A minibinder on a bacterial HEAT repeat protein

Which surface of the target does the binder cover? The target is a bacterial HEAT repeat protein, possibly one domain of a longer chain, and the binder lies across several of its helices and the loops between them. At one end are the target's Thr13, Lys14, Tyr17 and Leu20, with Tyr50, Arg54 and Arg57 beside them. In the middle are Lys86, Gly87, Thr88, Arg91, Gln92 and Ala95. At the far end are Lys124, Thr126, Leu127, Leu130, Lys133 and Asp134. The surface is rich in positive charge, but it also offers aromatic rings and greasy patches.

Target sequence: MQQQIEKLYSKDTKVAYATLLELELECAKSDALYPYFDTFLEMLDDSNTYIRIRGFRLLCHLAAWDKEDKINRNIAKILSALDDEKGTAVRQCLAHINQILLYKDELHEEVECKLKQMDLSKYKDTLRPLIQKDIDTILKGI

What does the binder bring to it? It is a helical protein of 76 residues. In its first helix, Leu12 and Phe16 supply greasy contacts, Asp15 and Asp19 form hydrogen bonds, and Glu18 pairs with the target's Lys124. In its second helix, Pro25, Glu26, Asp29 and Phe30 cover the stretch from Tyr17 to Gln92. In the loop that follows, Asp39 pairs with Lys133.

Starting design: SYEEALKALIKLFADFIEDSGEPPPEIRDFIISLIVKGDYGEESSELKEAKRSFSLSEAEKIYNEALKAYEERKKR

The two are predicted to dock like this:
Amino acid sequence: MQQQIEKLYSKDTKVAYATLLELELECAKSDALYPYFDTFLEMLDDSNTYIRIRGFRLLCHLAAWDKEDKINRNIAKILSALDDEKGTAVRQCLAHINQILLYKDELHEEVECKLKQMDLSKYKDTLRPLIQKDIDTILKGI
Amino acid sequence: SYEEALKALIKLFADFIEDSGEPPPEIRDFIISLIVKGDYGEESSELKEAKRSFSLSEAEKIYNEALKAYEERKKR
């Protein structure tokens, strides 16, 4: 498992992405990745946009196994990924936030508050309305 | 027209690829999924016409055109 997690940092982006998909499938089957929660949380601070995205996606997919409420205790830092400088990173993160909402009813208000407070002014004119639509779709599901 | 809507869609996804920085497989699969689902913005009537559901083969062609447009921007 640790060797697989190291591949998320591969310079070969095809290897890194294939690894991400394998680990997300593992999260659908078992809690095997839950011991690595803090590793994924640290990935949110990486200078590389795609490492930040991969960390966020895996944190979302650990929601089903988060018996220790680590997501809850770190929710402010996790949601800060939605302030990312790259609009595409924000859209990728928004595509996965429903995993947290599915398993964490007690976090719905905090997620809703973050989504309503997001500042989209820094993103390209072509991306901004798409990010807003992603937000609106999630809010309707809460 | 359909052709204008298609050009707008290609430009939109070229902007998406450009914003991503490096064009990683994550962005390719995400964009293809959006094209297949017809999950676009509603910025113009041309884009609304292009929101028709596309086959996977059609979505791949649209993505490849967006990638080409992005690559031309990089050359400047």
């Amino acid at each position: 498992m640790q060797q697989q997690i190291e591949k998320l940092y591969s310079k070969d982006t095809k290897v890194a992405y294939a690894t991400l998909l394998e680990l997300e499938l593992e999260c659908a089957k078992s809690d095997a990745l839950y011991p690595y929660f803090d590793t994924f949380l640290e990935m949110l601070d990486d200078s590389n946009t795609y490492i930040r995205i991969r960390g966020f996606r895996l944190l979302c997919h650990l929601a089903a196994w988060d018996k220790e409420d680590k997501i809850n205790r770190n929710i402010a830092k996790i949601l800060s990924a939605l302030d990312d400088e790259k609009g595409t990173a924000v859209r990728q993160c928004l595509a996965h936030i429903n995993q947290i909402l599915l398993y964490k009813d007690e976090l719905h208000e905090e997620v809703e508050c973050k989504l309503k407070q997001m500042d989209l002014s820094k993103y390209k004119d072509t991306l901004r309305p798409l990010i807003q639509k992603d937000i609106d779709t999630i809010l309707k599901g809460i | 027209s359909y052709e204008e809507a298609l050009k707008a869609l290609i430009k939109l996804f070229a902007d998406f690829i450009e914003d991503s920085g490096e064009p990683p497989p994550e962005i390719r699969d995400f964009i293809i999924s959006l094209i297949v689902k017809g999950d676009y913005g509603e910025e113009s009537s041309e884009l609304k016409e292009a929101k028709r559901s596309f086959s996977l083969s059609e979505a791949e062609k649209i993505y490849n055109e967006a990638l080409k447009a992005y690559e031309e921007r990089k050359k400047r």

How far can the answers below be trusted? Every structure and every outcome here is computed, not measured, so each statement about binding is a prediction drawn from a model.

The first mutant carries P24L, Y40F, G41A and S44F, all in binder loops. In the starting design, Pro24 sits against the target's Tyr50, Tyr40 only grazes Leu130 and Lys133, Gly41 grazes Leu130, and Ser44 has no lasting contact. Is this mutant likely to gain or lose affinity for the target?

It is likely to gain affinity, by a plain margin, and it becomes the template. Leu24 now rests on both Thr13 and Tyr50, Ala41 sits more firmly against Leu130, and the backbone of residue 40 hydrogen-bonds to Lys133. Phe44 still touches nothing on the target. A larger greasy side chain at 24 probably suits the Tyr50 patch, though the four substitutions cannot be told apart.

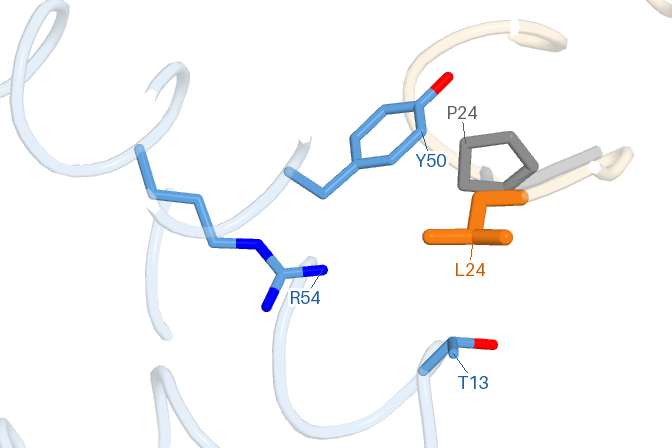
Close-up of P24L, with the old side chain gray, the new one orange, and the target's Thr13, Tyr50 and Arg54 blue. Dashes in these pictures mark polar contacts in a single prediction; the text goes by what most predictions agree on, which may be fewer bonds.

The next mutant combines D19T, E26S, F30Y and F40R. In the template, Asp19 hydrogen-bonds to Thr88 and to the target backbone at Gly87 and Thr88. Glu26 forms a salt bridge with Arg54 and lies against Tyr17 and Tyr50, Phe30 covers Arg91 and Gln92, and the backbone of Phe40 bonds to Lys133. Does this set sacrifice binding strength?

Yes, the prediction is a large sacrifice, and the template stays. The model can no longer place the binder dependably, so there are no new contacts to read. Two acids that faced the target are gone at once, which may be part of the reason, but no single substitution can be blamed.

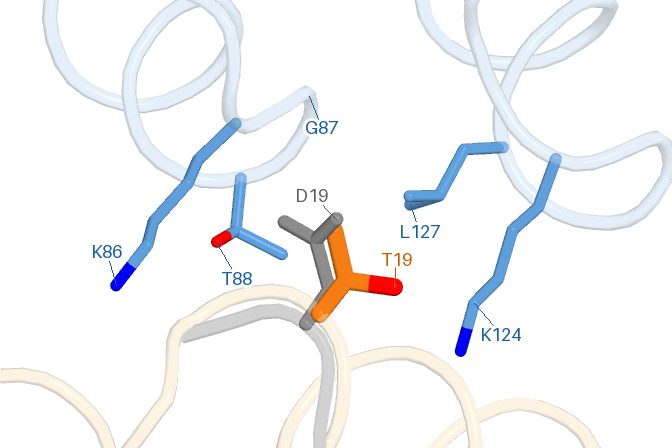
Close-up of D19T, laid onto the earlier design's pose, near the target's Lys86, Gly87, Thr88, Lys124 and Leu127.

Now take D29E, F30R and E43R. Asp29, in the second helix, hydrogen-bonds to the target's Tyr17 and lies against it. Phe30 covers Arg91 and Gln92, and Glu43, in a loop, has no steady partner. Would the three together tighten or loosen the grip on the target?

They would loosen it severely, according to the prediction, so the template is kept. The binding arrangement becomes uncertain. F30R puts a positive charge where the template's ring meets the target's Arg91, and repulsion there is a reasonable suspicion. D29E keeps its charge but is longer, and its share of the loss is unknown.

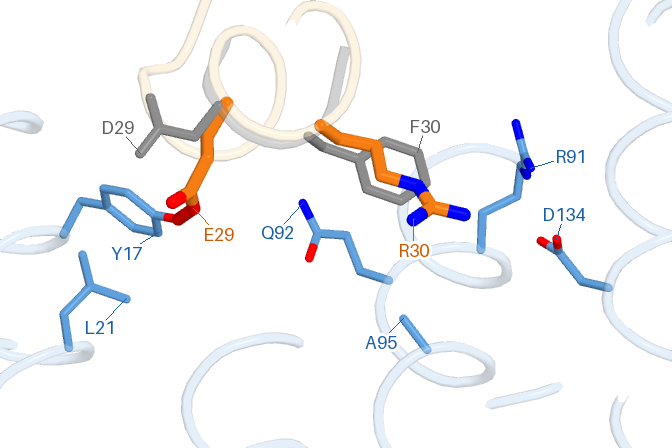
Close-up of F30R and D29E, with the target's Tyr17, Arg91, Gln92, Ala95 and Asp134 among the residues drawn.

Consider a mutant with D19N, P25L, E26V and F30Y. Asp19 and Glu26 hold the polar contacts already described, Pro25 rests on the target's Thr13, Lys14 and Tyr17, and Phe30 lies on Arg91 and Gln92. Is affinity likely to rise or fall?

It is likely to fall, and by a lot; the template does not change. No trustworthy pose comes out of the model. Asn19 is close to Asp in size but carries no charge, and Val26 cannot form a salt bridge with Arg54, so lost charge may contribute. The mixture prevents a firmer conclusion.

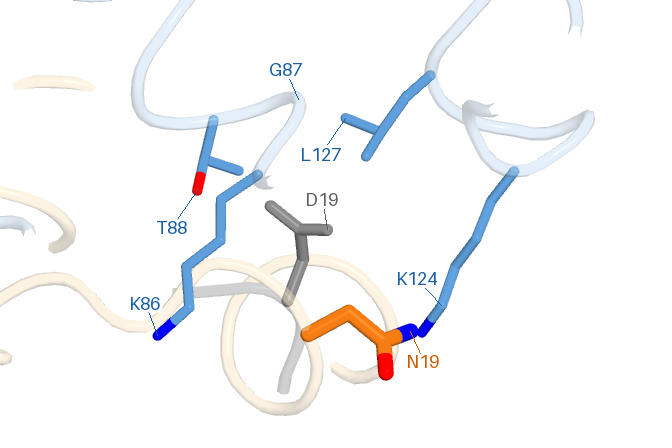
Close-up of D19N, laid onto the earlier design's pose, near the target's Lys86, Gly87, Thr88, Lys124 and Leu127.

What about I27L with K51A? Ile27 is in the second helix and rests on the target's Thr88. Lys51, in the third helix, has no steady contact in the template. Does the pair sacrifice binding strength?

No, strength is predicted to improve plainly, and this mutant becomes the template. Leu27 makes only light contact with Tyr50, Thr88 and Gln92, and Ala51 touches nothing. Elsewhere, the binder's Ser20 gains a hydrogen bond to Tyr50, while Ala41 loosens from Leu130. The new bond may help, but the contacts do not show which substitution matters.

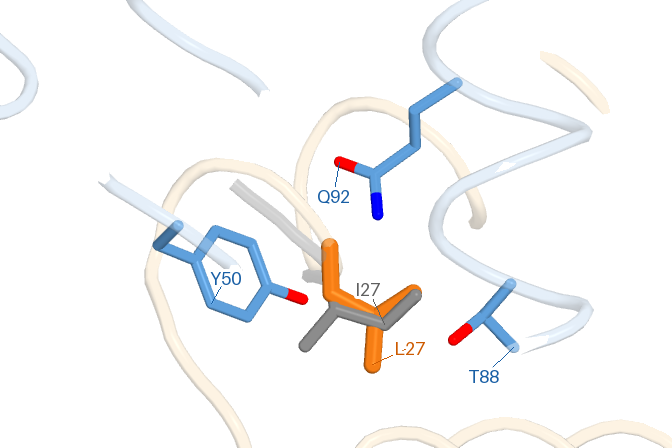
Close-up of I27L, with the target's Tyr50, Thr88 and Gln92 drawn.

Next come E26I and L27A, neighbors in the second helix. Glu26 bridges to the target's Arg54 and lies on Tyr17 and Tyr50, while Leu27 lightly touches Tyr50, Thr88 and Gln92. Would this mutant tighten or loosen the grip?

It would loosen it greatly, by prediction, and the template stands. The modelled complex loses its reliable placement. Ile26 is greasy and uncharged, so it cannot answer Arg54 as Glu does, and Ala27 offers less bulk. Either change could matter.

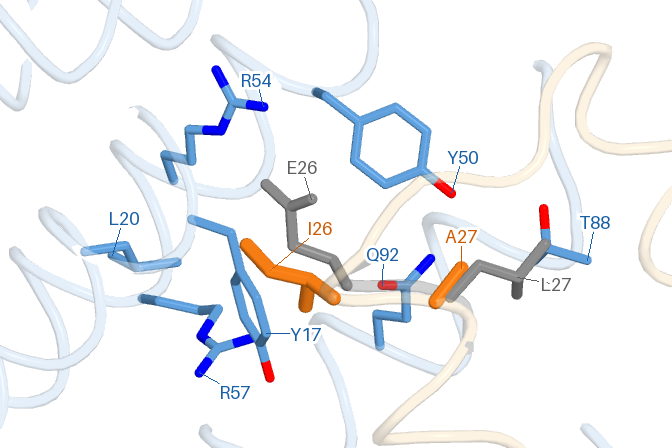
Close-up of E26I and L27A, laid onto the earlier design's pose, with the target's Tyr17, Tyr50, Arg54, Thr88 and Gln92 among the residues drawn.

Suppose E18K and L34A are made together. Glu18, in the first helix, comes only lightly near the target's Lys124 in this template, and Leu34, in the second helix, just brushes Arg91. Is the mutant likely to gain or lose affinity?

It is likely to lose a great deal, so the template is retained. The model gives no firm pose. Lys18 would set a positive charge near Lys124, which probably works against binding, but trimming Leu34 may also cost something.

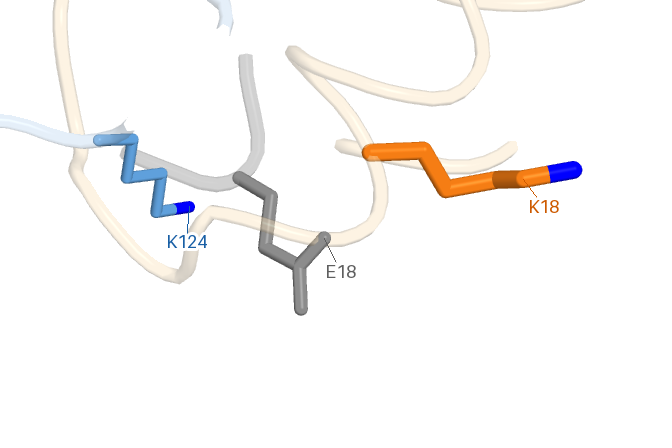
Close-up of E18K, laid onto the earlier design's pose, near the target's Lys124.

Another mutant carries L12Y, S20A, L27I and D39L. Leu12 packs against the target's Thr126 and Leu130, Ser20 hydrogen-bonds to Tyr50, and Leu27 makes light contacts. Asp39 pairs with Lys133, although the target's acidic Asp134 is also close. Does this combination give up binding strength?

Yes, a large loss is predicted, and the template remains. The complex is no longer modelled with confidence. Leu39 cannot pair with Lys133, and Ala20 has no side-chain group to hydrogen-bond, so missing polar contacts may explain some of the fall. L12Y and L27I could share in it.

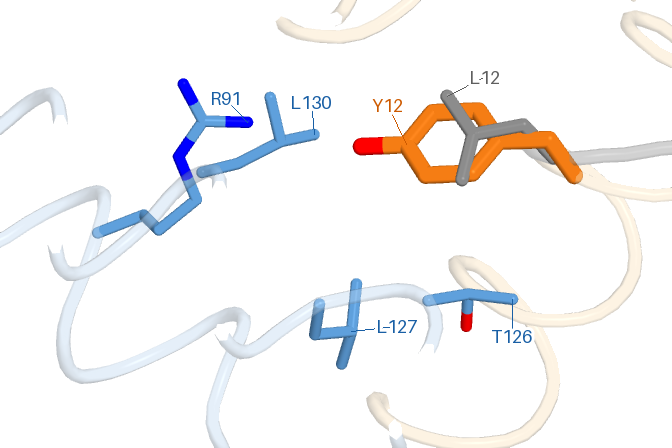
Close-up of L12Y, with the target's Arg91, Thr126, Leu127 and Leu130 drawn.

What of D19E, S20D, E26S and F30Y? Asp19 bonds to Thr88 and to the backbone of Gly87 and Thr88, Ser20 to Tyr50, and Glu26 to Arg54, while Phe30 covers Arg91 and Gln92. Would the set tighten or loosen the hold on the target?

It would loosen it badly, the model suggests, and the template is unchanged. Again the binder's position cannot be settled. Glu19 keeps the negative charge, so lost charge cannot be the problem there; its extra length may be. E26S does remove a charge facing Arg54, and the effects stay entangled.

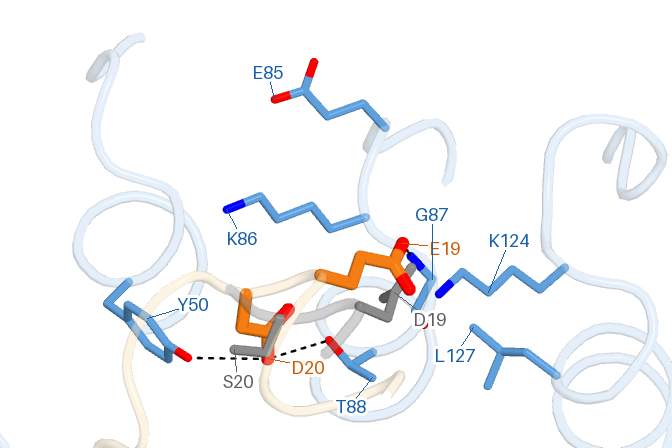
Close-up of D19E and S20D, with the target's Tyr50, Lys86, Gly87, Thr88 and Lys124 among the residues drawn.

The next mutant has D19E again, now with F30L and K48P. Asp19 and Phe30 hold their usual places against the target, and Lys48, in the third helix, stands near Lys133, which has the same charge. Is affinity likely to go up or down?

Down, and far down, is the expectation; the template holds. No dependable pose emerges. Leu30 is still greasy but has no aromatic ring, and proline is a poor fit within a helix, so K48P may disturb the binder itself. D19E is a third candidate.

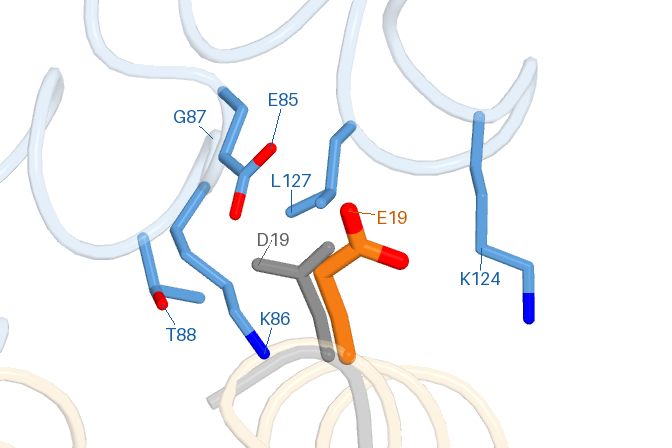
Close-up of D19E, with the target's Lys86, Gly87, Thr88, Lys124 and Leu127 among the residues drawn.

Now K37R and A41G. Lys37, at the end of the second helix, has no steady contact with the target, and Ala41, in the loop, only grazes Leu130. Does this mutant sacrifice strength?

No, strength is predicted to improve by a plain margin, and the mutant becomes the template. Yet Arg37 still has no steady contact, and Gly41 grazes Leu130 just as lightly as Ala did. The contacts do not explain the gain.

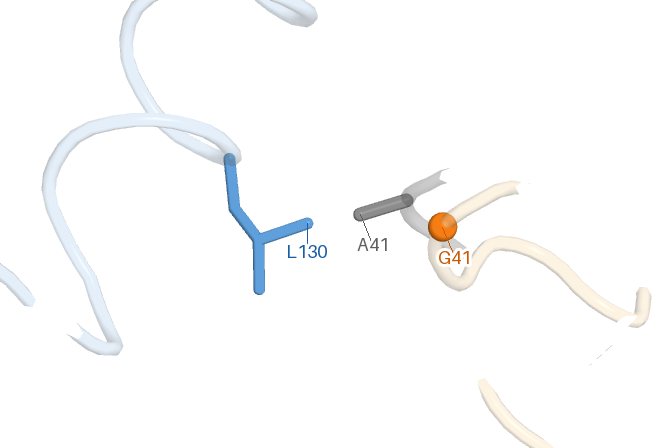
Close-up of A41G, with the target's Leu130 drawn.

A5G, E43N and A69V are all at positions without steady target contact: Ala5 in the first helix, Glu43 in a loop, Ala69 in the fourth helix. Would they tighten or loosen the grip?

Neither, most likely; predicted affinity stays about the same, and the template is not replaced. The new residues also leave the target alone, which fits the flat result.

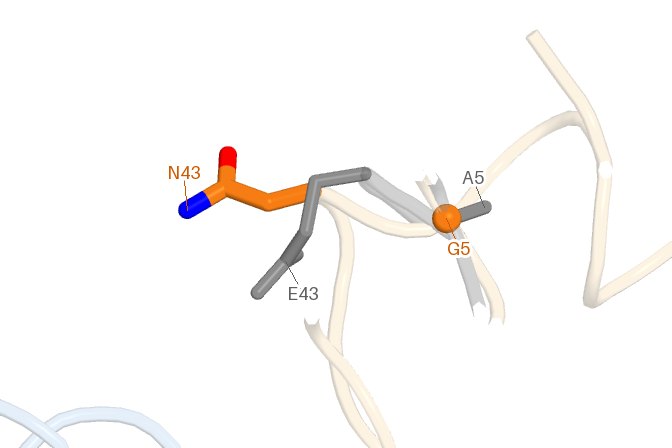
Close-up of A5G and E43N, with no target residue close enough to be drawn.

E43N returns in a mutant with E4K and K11A. Glu4 and Lys11 are in the first helix, and neither they nor Glu43 steadily touch the target. Is this combination likely to gain or lose affinity?

It is likely to gain affinity, plainly, and it becomes the template. None of Lys4, Ala11 and Asn43 makes a steady contact, so the interface offers no explanation. The benefit might come from the binder's own folding or overall charge, but that is only a guess.

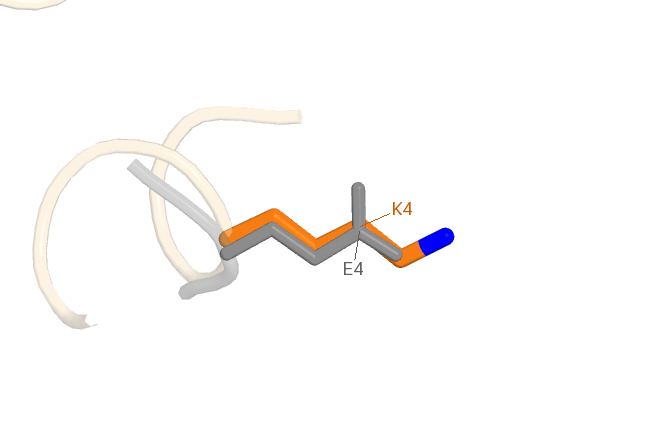
Close-up of E4K, with no target residue close enough to be drawn.

What if D15L and D19Q replace two acids of the first helix? Asp15 hydrogen-bonds to the target's Thr126 and lies against it, and Asp19 makes its bonds at Gly87 and Thr88. Does this pair cost binding strength?

Yes, a heavy cost is predicted, and the template stays in place. The modelled pose becomes unreliable. Leu15 cannot hydrogen-bond through its side chain, and Gln19 is both longer than Asp and uncharged. Either could be responsible.

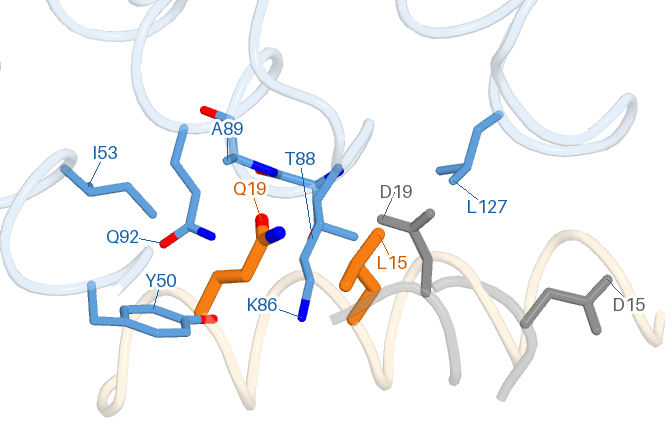
Close-up of D19Q and D15L, laid onto the earlier design's pose, with the target's Tyr50, Lys86, Thr88 and Leu127 among the residues drawn.

E18R and E22K swap two acids for bases. Glu18 now forms a salt bridge with the target's Lys124, and Glu22, in the loop after the first helix, lightly touches Tyr50. Would the swap tighten or loosen the grip?

It would loosen it, with a large predicted loss, and the template is kept. The model finds no secure arrangement. Arg18 would meet Lys124 with like charge, a probable penalty, though E22K adds a positive charge of its own.

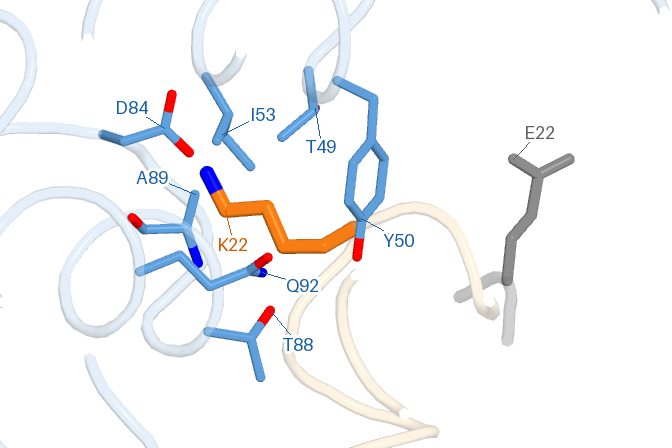
Close-up of E22K, laid onto the earlier design's pose, with the target's Tyr50, Thr88 and Gln92 among the residues drawn.

Next is E22W with E26D. Glu22 only skims the target's Tyr50, while Glu26 bridges to Arg54 and lies against Tyr17 and Tyr50. Is the mutant likely to bind more or less strongly?

Much less strongly, by prediction, so the template does not move. Here the pose can still be read: Trp22 merely skims Tyr50, and Asp26 keeps the salt bridge and both tyrosine contacts. The losses are elsewhere. Leu12 leaves Leu130, Phe16 leaves Arg91, and the backbone of Ser20 gives up its bond to Lys86. Those lost contacts may account for the drop, but not for which substitution set it off.

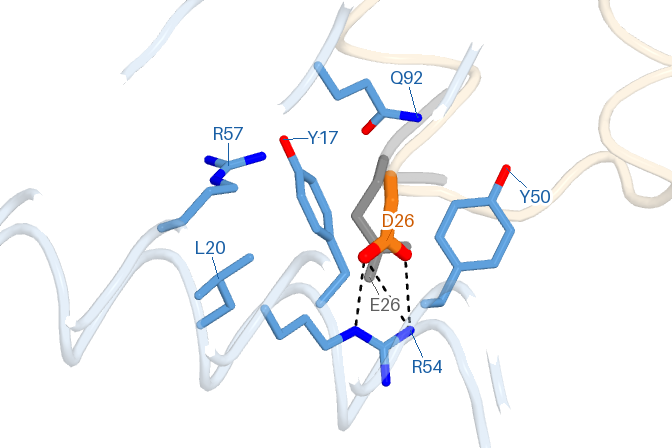
Close-up of E26D, with the target's Tyr17, Leu20, Tyr50, Arg54 and Gln92 among the residues drawn.

A5G comes back alongside G41A and S45P. Ala5 and Ser45 have no steady target contact, and Gly41 lightly touches Leu130 and Lys133. Does this mutant sacrifice strength?

Yes, a plain loss is predicted, and the template survives. Ala41 has no steady contact, and Lys48 is no longer close to Lys133. Separating two like charges should not hurt, so that is an unlikely cause. Proline at 45, the first residue of the third helix, restricts the backbone and may play a part.

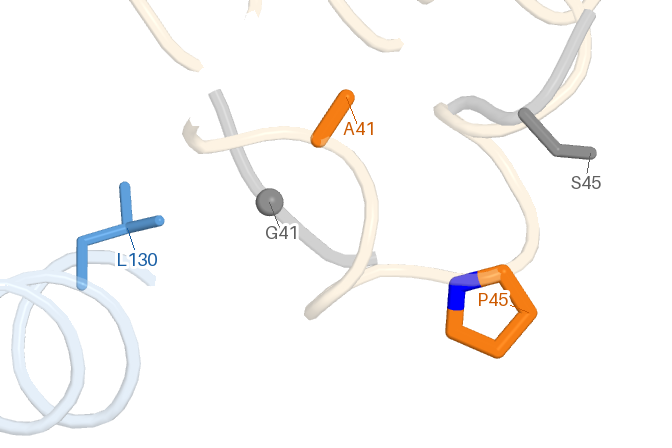
Close-up of G41A and S45P, with the target's Leu130 drawn.

Finally, E26Y is paired with L34K. Glu26 makes its salt bridge with Arg54 and lies on two tyrosines, and Leu34 brushes the target's Arg91. Would these substitutions tighten or loosen the hold?

They would loosen it greatly, the prediction says, and the template stands. The pose is again too uncertain to interpret. Tyr26 has no negative charge for Arg54, and Lys34 brings a positive charge toward Arg91; both are plausible causes.

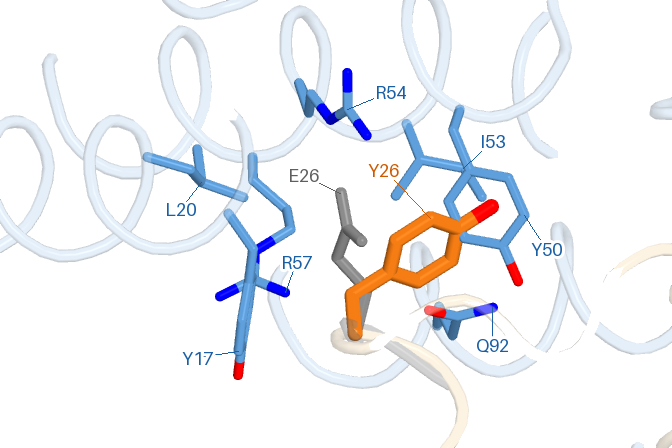
Close-up of E26Y, laid onto the earlier design's pose, with the target's Tyr17, Tyr50, Arg54 and Gln92 among the residues drawn.

Which design is the overall best? It is the mutant that added E4K, K11A and E43N. It also carries P24L, I27L, K37R, Y40F, S44F and K51A, with glycine back at 41, and it is predicted to bind far better than the starting design.

Final design: SYEKALKALIALFADFIEDSGEPLPELRDFIISLIVRGDFGENFSELKEAARSFSLSEAEKIYNEALKAYEERKKR

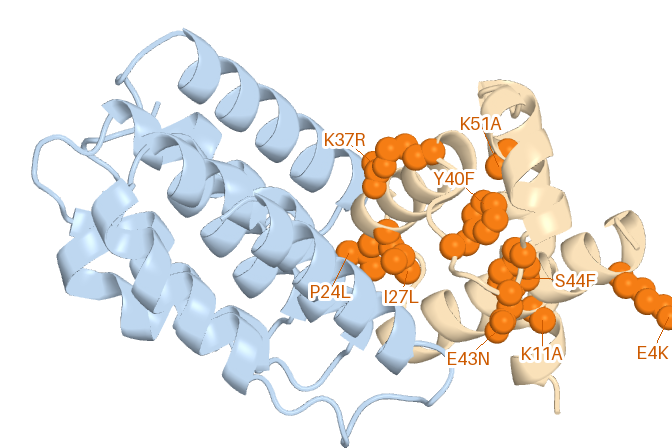
The whole final complex, with the target pale blue, the binder pale orange, and the side chains that differ from the start shown as orange spheres.

What, then, does this target want from a binder? The predictions favor acids facing its positive charges: Glu18 toward Lys124, Glu26 toward Arg54 and Asp39 toward Lys133. They favor keeping Asp19, since Thr, Asn, Glu and Gln there all came with large losses; both its charge and its short length may matter. Asp15 at Thr126, Ser20 at Tyr50 and Asp29 at Tyr17 also look worth keeping.

Where does it want greasy side chains? Leu12 and Phe16 cover the Leu127 and Leu130 side, Leu24 serves Thr13 and Tyr50, and Phe30 covers Arg91 and Gln92. Tyr, Arg and Leu at 30 all appeared in much weaker mutants, so a plain aromatic ring seems the safest choice.

What is best avoided? Basic residues at 18 are a poor bet, as is replacing Glu26, where even Asp came with a large loss despite keeping its contacts. Prolines at 45 and 48 are suspect too. Every mutant mixed several substitutions, so these are leanings, not proofs. Position 41 shows why: alanine there arrived with one gain and one loss, and glycine with another gain. Positions away from the target leave more room for change, and some predicted gains came from there, for reasons the contacts do not reveal.